# Mutations in a minibinder against a DUF29 protein

The target was a DUF29 domain-containing protein from Nostocales.

Target sequence: MKSLAELIIESSLLLNQIDEHPDYKALLNKGYHPDLNLGDAQTALAYLLRELDPPSIPAPKIFEIEVSHE

Starting binder: SPTMAQLSKPERQKVRERARLKLAIELKPEAIALERELRRIGTSASEEERERIIEQIAILESNIKNIINDSPELQRQFAELARRL

Predicted starting complex, target first:
């Protein structure tokens, strides 16, 4: 039985293949613009993988610095 | 959420793009730290341990790419912020 982490990684790779598929690109060219897109699905998988294997290094404050320079 | 449902489609997309950027920036330091660890241990570590670290880096970088790949604006913003890491 595959681990949850393996399933997430494999699903991400399949979503990459869909993103690069010529038929998918054709739909985008015809005006396929859903509210939730393929990148949102990839992001959901990235959040789930991070929950399983959290980073060992604290998040940098660089994002907050960028907001303050507006 | 009820708050998200009240936003227009462009507003919802902007909220999600900011969250994506934040996630990508949160993942990048771990990839950088693993790259540093790989250089530090050099050939003193087993080939198996070195390969494990390389795979971890590849997974992190793939996730970062997948998060921002569909948006040139996110790619530009990520590149700018990542230079400060």
């Amino acid at each position: 039985m595959k681990s949850l982490a393996e399933l997430i990684i494999e699903s991400s790779l399949l979503l990459n293949q869909i993103d690069e598929h010529p038929d998918y690109k054709a739909l985008l060219n015809k005006g396929y613009h859903p509210d939730l897109n393929l990148g949102d699905a990839q992001t959901a998988l990235a959040y789930l993988l991070r929950e399983l294997d959290p980073p060992s290094i604290p998040a940098p404050k660089i994002f907050e610095i960028e907001v303050s320079h507006e | 959420s009820p708050t998200m449902a009240q936003l227009s489609k462009p507003e919802r997309q902007k909220v999600r793009e900011r969250a994506r950027l934040k996630l990508a920036i949160e993942l990048k330091p771990e990839a950088i730290a693993l790259e540093r660890e790989l250089r530090r241990i050099g050939t003193s570590a087993s080939e198996e341990e070195r390969e494990r670290i390389i795979e971890q880096i590849a997974i992190l970088e793939s996730n970062i790419k997948n998060i921002i790949n569909d948006s040139p604006e996110l790619q530009r913003q990520f590149a700018e912020l990542a230079r400060r890491l």

Every structure and outcome here came from a computed prediction of the interface, and none was measured at the bench.

## R18M+K22I

With R18M+K22I, predicted binding was much weaker than for the parent, our starting design. In the binder's first helix, K22 had rested against target F63, and R18 had grazed target V67. Hydrophobic replacements might seem to suit those neighbours, yet the mutant could not be placed reliably.

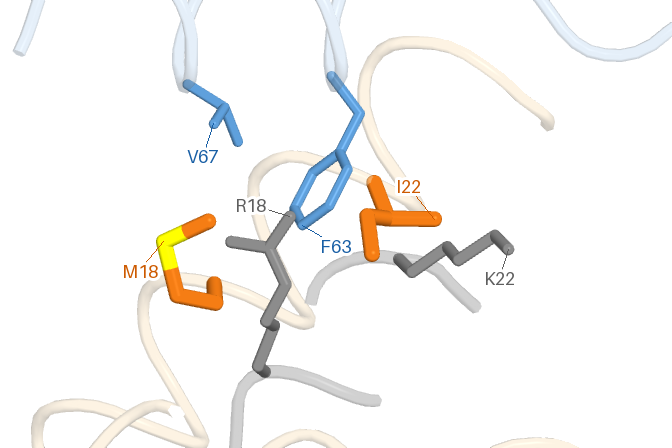
R18M+K22I on the parent's pose near target F63 and V67, with old side chains gray, new ones orange and target residues blue. Dashes in these pictures mark polar contacts in a single prediction; a bond that most other predictions lack is treated as absent in the text.

## R16W+R18W

R16W+R18W sent computed binding sharply down. Binder R16 had formed salt bridges with target D35 and D40 and a hydrogen bond to the D35 backbone. The mutant had no dependable pose, plausibly because tryptophan could not pair with those acids, although R18W may have contributed.

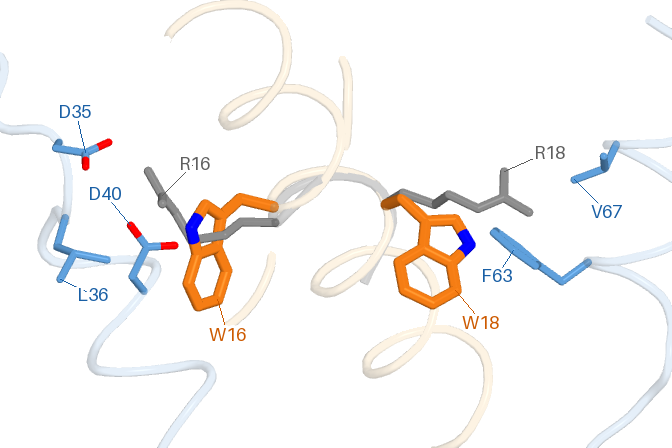
R16W+R18W on the parent's pose near target D35, L36, D40, F63 and V67.

## K9Y+P29V

K9Y+P29V was expected to be a far weaker binder. Binder K9 had hydrogen-bonded to the backbone of target H33 and lain against D35, while binder P29 met target P60. Removing a positive charge beside an aspartate may have hurt, but the mutant's placement was uncertain and neither mutation was isolated.

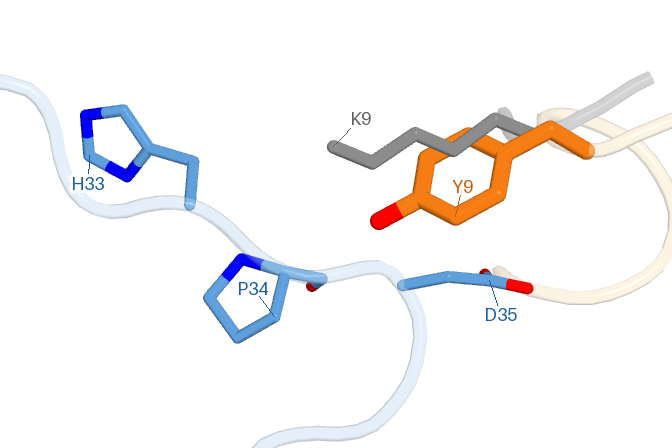
K9Y on the parent's pose near target H33, P34 and D35.

## A19V+L23V

Predicted binding was greatly reduced by A19V+L23V. The backbone of binder A19 had hydrogen-bonded to target Y47, and binder L23 had leaned on target Y47 and R50. No convincing arrangement emerged, perhaps because valine, branched close to the backbone, suited this helix poorly.

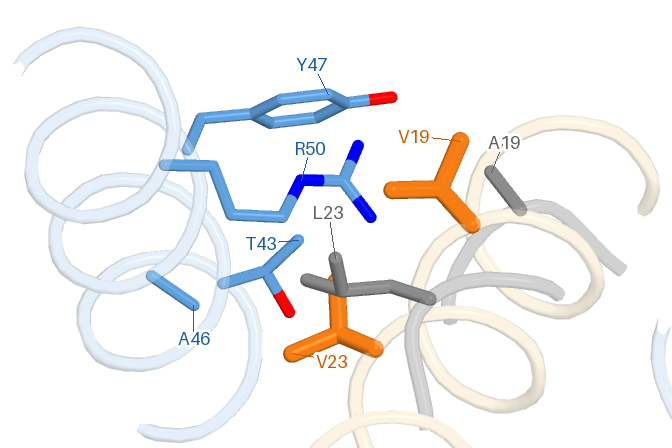
A19V+L23V near target T43, A46, Y47 and R50.

## L81K

L81K left predicted binding about unchanged. In the binder's third helix, L81 had only brushed target I62, F63 and E66, suggesting there was little to lose. The lysine found no lasting partner, and the binder sat differently. The starting design remained the parent.

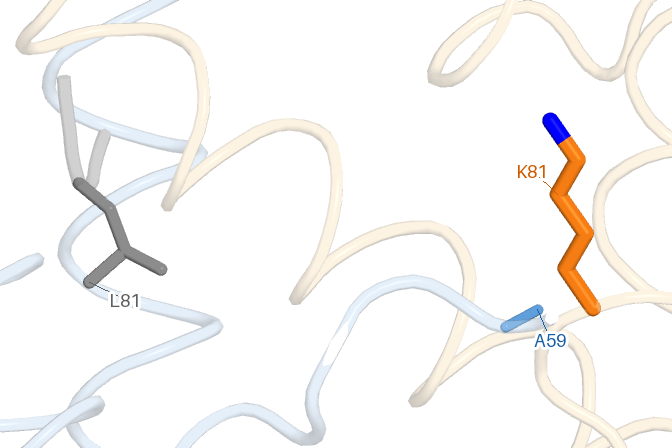
L81K near target A59, with the parent laid onto the new pose.

## L21Y+L23H

Computed binding fell steeply for L21Y+L23H, which had no trustworthy pose. Binder L21 had lacked a regular partner, whereas L23 had lain against target Y47 and R50. Notice that both replacements of L23 accompanied large losses, hinting that leucine fitted here, though neither came alone.

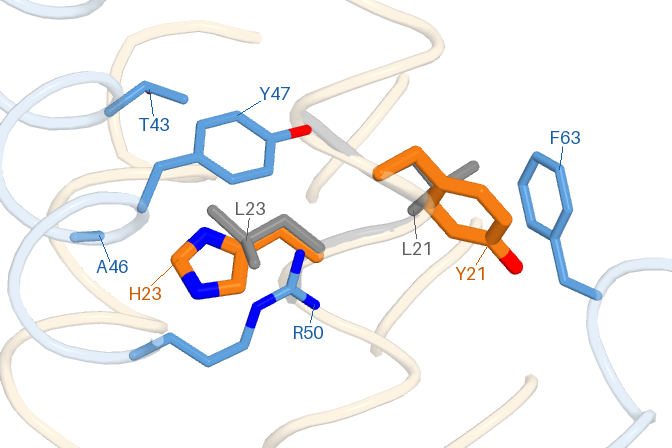
L21Y+L23H on the parent's pose near target T43, A46, Y47, R50 and F63.

## K22Q

For K22Q, predicted binding was essentially unchanged. The binder traded the lysine's contact with target F63 for glutamine hydrogen bonds to the backbone of target P60 and I62, and binder E26 gained a salt bridge with target K61. These new contacts brought no net advantage, and the mutation was not kept.

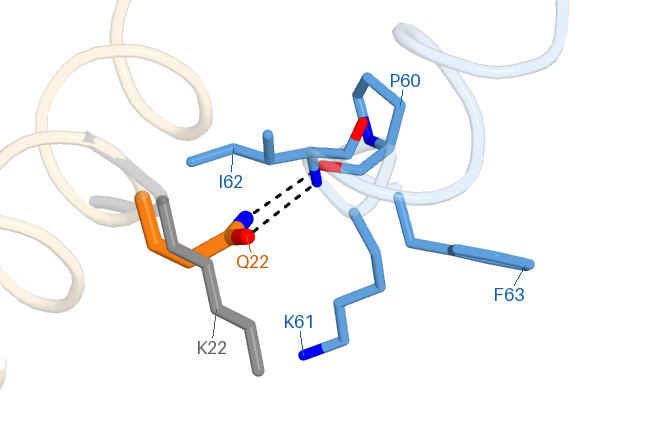
K22Q near target P60, K61, I62 and F63.

## N66G

N66G improved predicted binding and became the parent. In the binder's second helix, N66 had pressed against target Q42; glycine only skimmed target N16, G39 and Q42. Elsewhere, binder Q13 gained hydrogen bonds to the backbone of target P34 and D35. Glycine usually costs helix stability, but removing the side chain may have let the binder settle better.

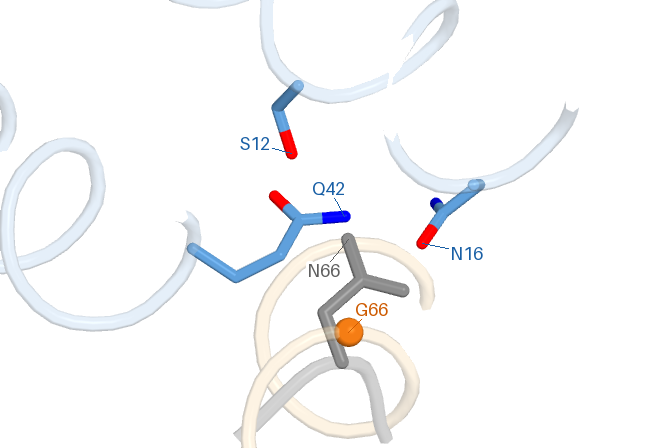
N66G near target S12, N16 and Q42.

## Q13Y+D70N

Q13Y+D70N was expected to be a weaker binder than this new parent. Binder Q13 had hydrogen-bonded to the backbone of target P34 and D35, and binder D70 to target N37. Neither replacement held a contact and the pose shifted, so either lost link to this loop could have mattered.

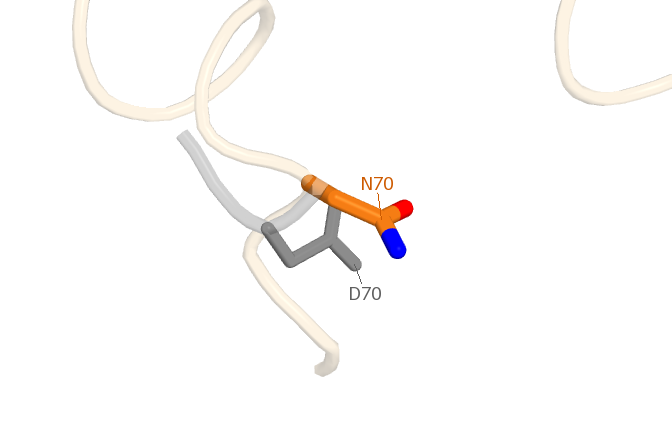
D70N, with the parent laid onto the new pose.

## L85S

Computed binding held about level with L85S, which was set aside. The binder's terminal leucine had touched target P60, while serine had no consistent partner. Gains elsewhere, including a salt bridge from binder E30 to target R50, may have compensated.

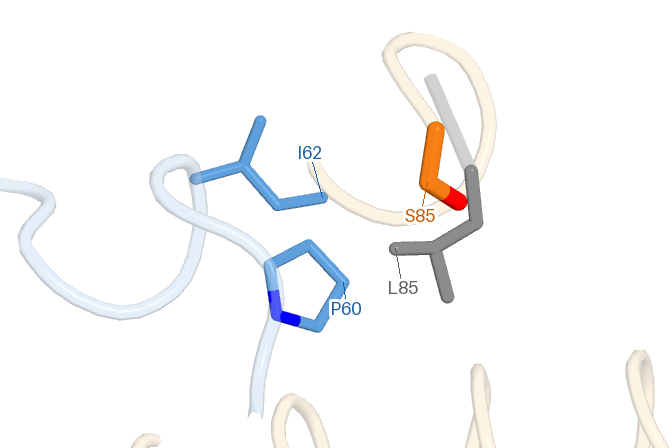
L85S near target P60 and I62.

## P29V+Q56K

With P29V+Q56K, computed binding went up, and both mutations were carried forward. Binder P29 had met target I57 and P60, but neither V29 nor K56 steadily engaged the target in this mutant, so the contacts did not explain the gain. Recall K9Y+P29V: valine's acceptability here cast suspicion on K9Y, although the parents differed.

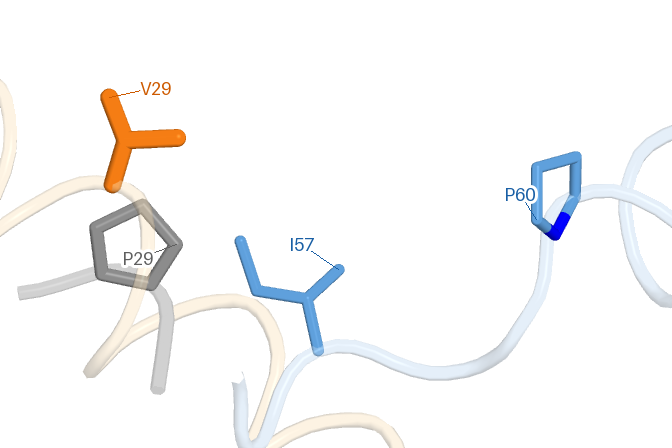
P29V near target I57 and P60.

## Q13H+L27D

Q13H+L27D made predicted binding much weaker. Binder H13 lost the glutamine's hydrogen bonds to target P34 and D35. Binder D27, replacing a leucine at the edge of target A46, gained a salt bridge with target R50. The lost bonds, or the cost of putting a charge beside a nonpolar surface, may have outweighed that pairing.

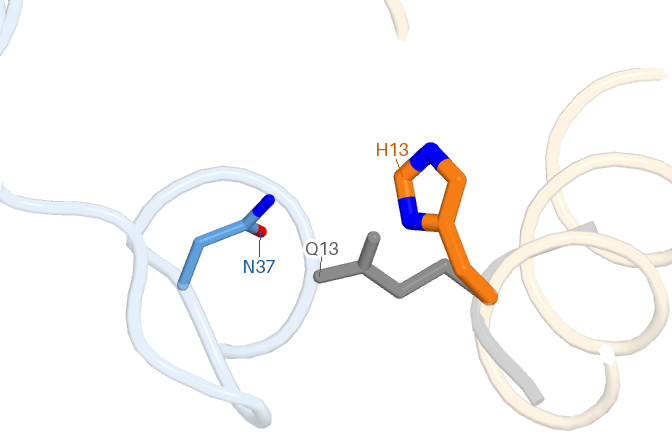
Q13H near target N37, with the parent laid onto the new pose.

## L27M+N63Q

L27M+N63Q was expected to be a much stronger binder, and it became the parent. Both original residues had made only glancing contact. Now binder M27 lay against target A46 and R50, while binder Q63 hydrogen-bonded to target S12 and nestled against Q42 and A46. Longer side chains of similar chemistry apparently bridged the gap to the target's helices.

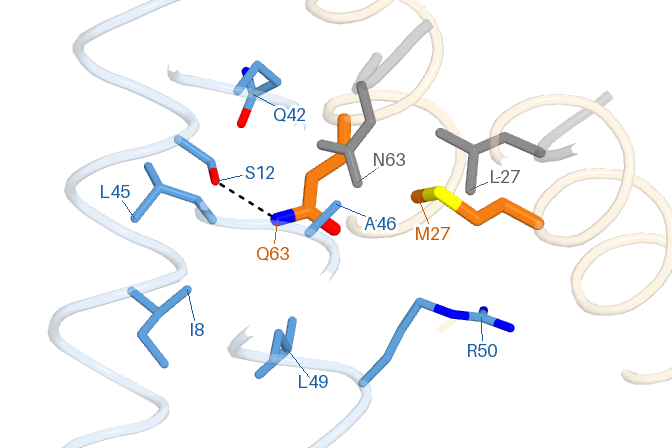
L27M+N63Q near target S12, Q42, A46, L49 and R50.

## R20E

Predicted binding was roughly unchanged by R20E, which was not retained. Binder R20 had formed a salt bridge with target D40 and a hydrogen bond to N37. Glutamate put a like charge beside target D40 but hydrogen-bonded to T43, and binder K65 gained a salt bridge with target E20, possibly offsetting the repulsion.

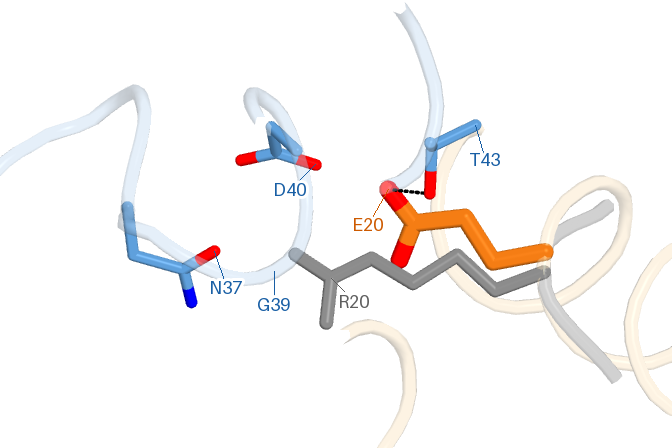
R20E near target N37, G39, D40 and T43.

## Q63N

The reversion Q63N drove computed binding far down. Binder N63 still hydrogen-bonded to target S12 but no longer packed against Q42 and A46. Because binder M27 stayed, this mutant isolated the glutamine's contribution, which probably lay in the reach and packing of its extra methylene.

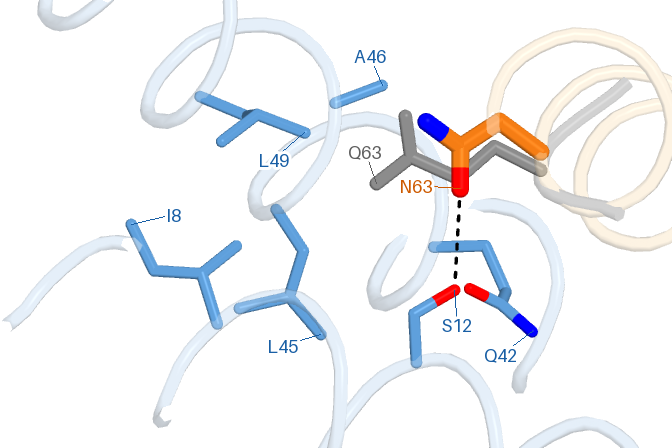
Q63N near target S12, Q42, L45, A46 and L49.

## K65F+L85F

K65F+L85F made little difference to predicted binding, so the parent stayed. Binder K65 had just reached target E20, whereas F65 lay against target N16 and E20. Binder position 85 exchanged target F63 for P60 and I62. The aromatic rings found surfaces to cover, with no evident benefit.

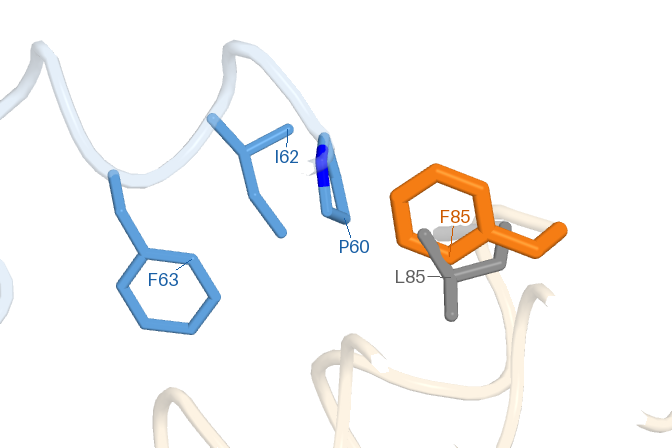
L85F near target P60, I62 and F63.

## K14Q+K65P

Predicted binding was reduced with K14Q+K65P. Binder position 14 had no stable contact before or after, and P65 lost the lysine's faint touch on target E20. Proline may have distorted the second helix, since binder S62 lost a hydrogen bond to target N16 and binder Q63 slipped off target Q42.

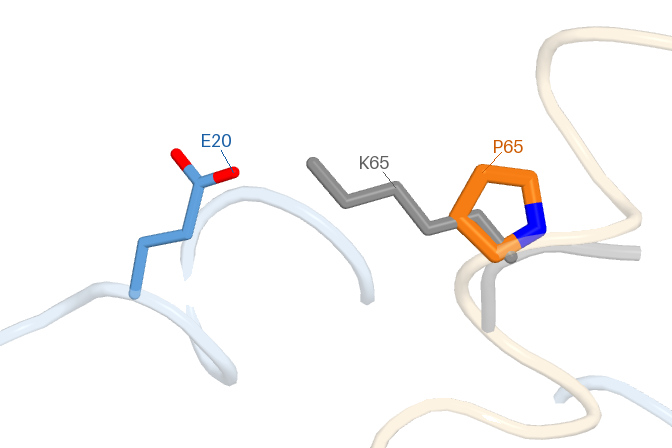
K65P near target E20.

## P29V+L27M+Q56K+N63Q+N66G together

The best design was the L27M+N63Q mutant, which also carried N66G and P29V+Q56K. Its predicted binding was far stronger than that of the start.

Final binder: SPTMAQLSKPERQKVRERARLKLAIEMKVEAIALERELRRIGTSASEEERERIIEKIAILESQIKGIINDSPELQRQFAELARRL

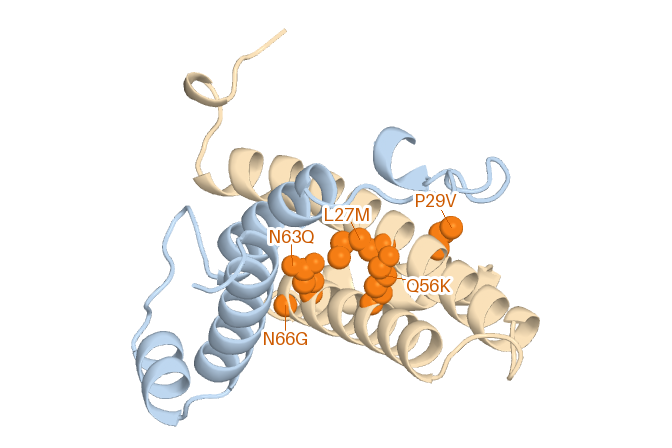
The final complex, with the target pale blue, the binder pale orange and side chains that differ from the start as orange spheres.

So what did this target want? Most clearly, the predictions favored glutamine at binder position 63, long enough to pack against target Q42 and A46 while bonding to S12, and glycine over asparagine at binder position 66. Paired mutations suggested a preference for positive K9 and R16 facing the target's acidic D35 and D40 region, and for hydrogen-bonding Q13 nearby. They also pointed to nonpolar binder L23 and M27 against target A46, Y47 and R50.

Binder positions 20, 81 and 85 tolerated the changes tried, as did position 22 with glutamine. The predictions disfavored shortening binder Q63 and, less certainly, putting aromatics at positions 9, 13 or 16, replacing L23, placing an acid at 27 or introducing proline into the second helix.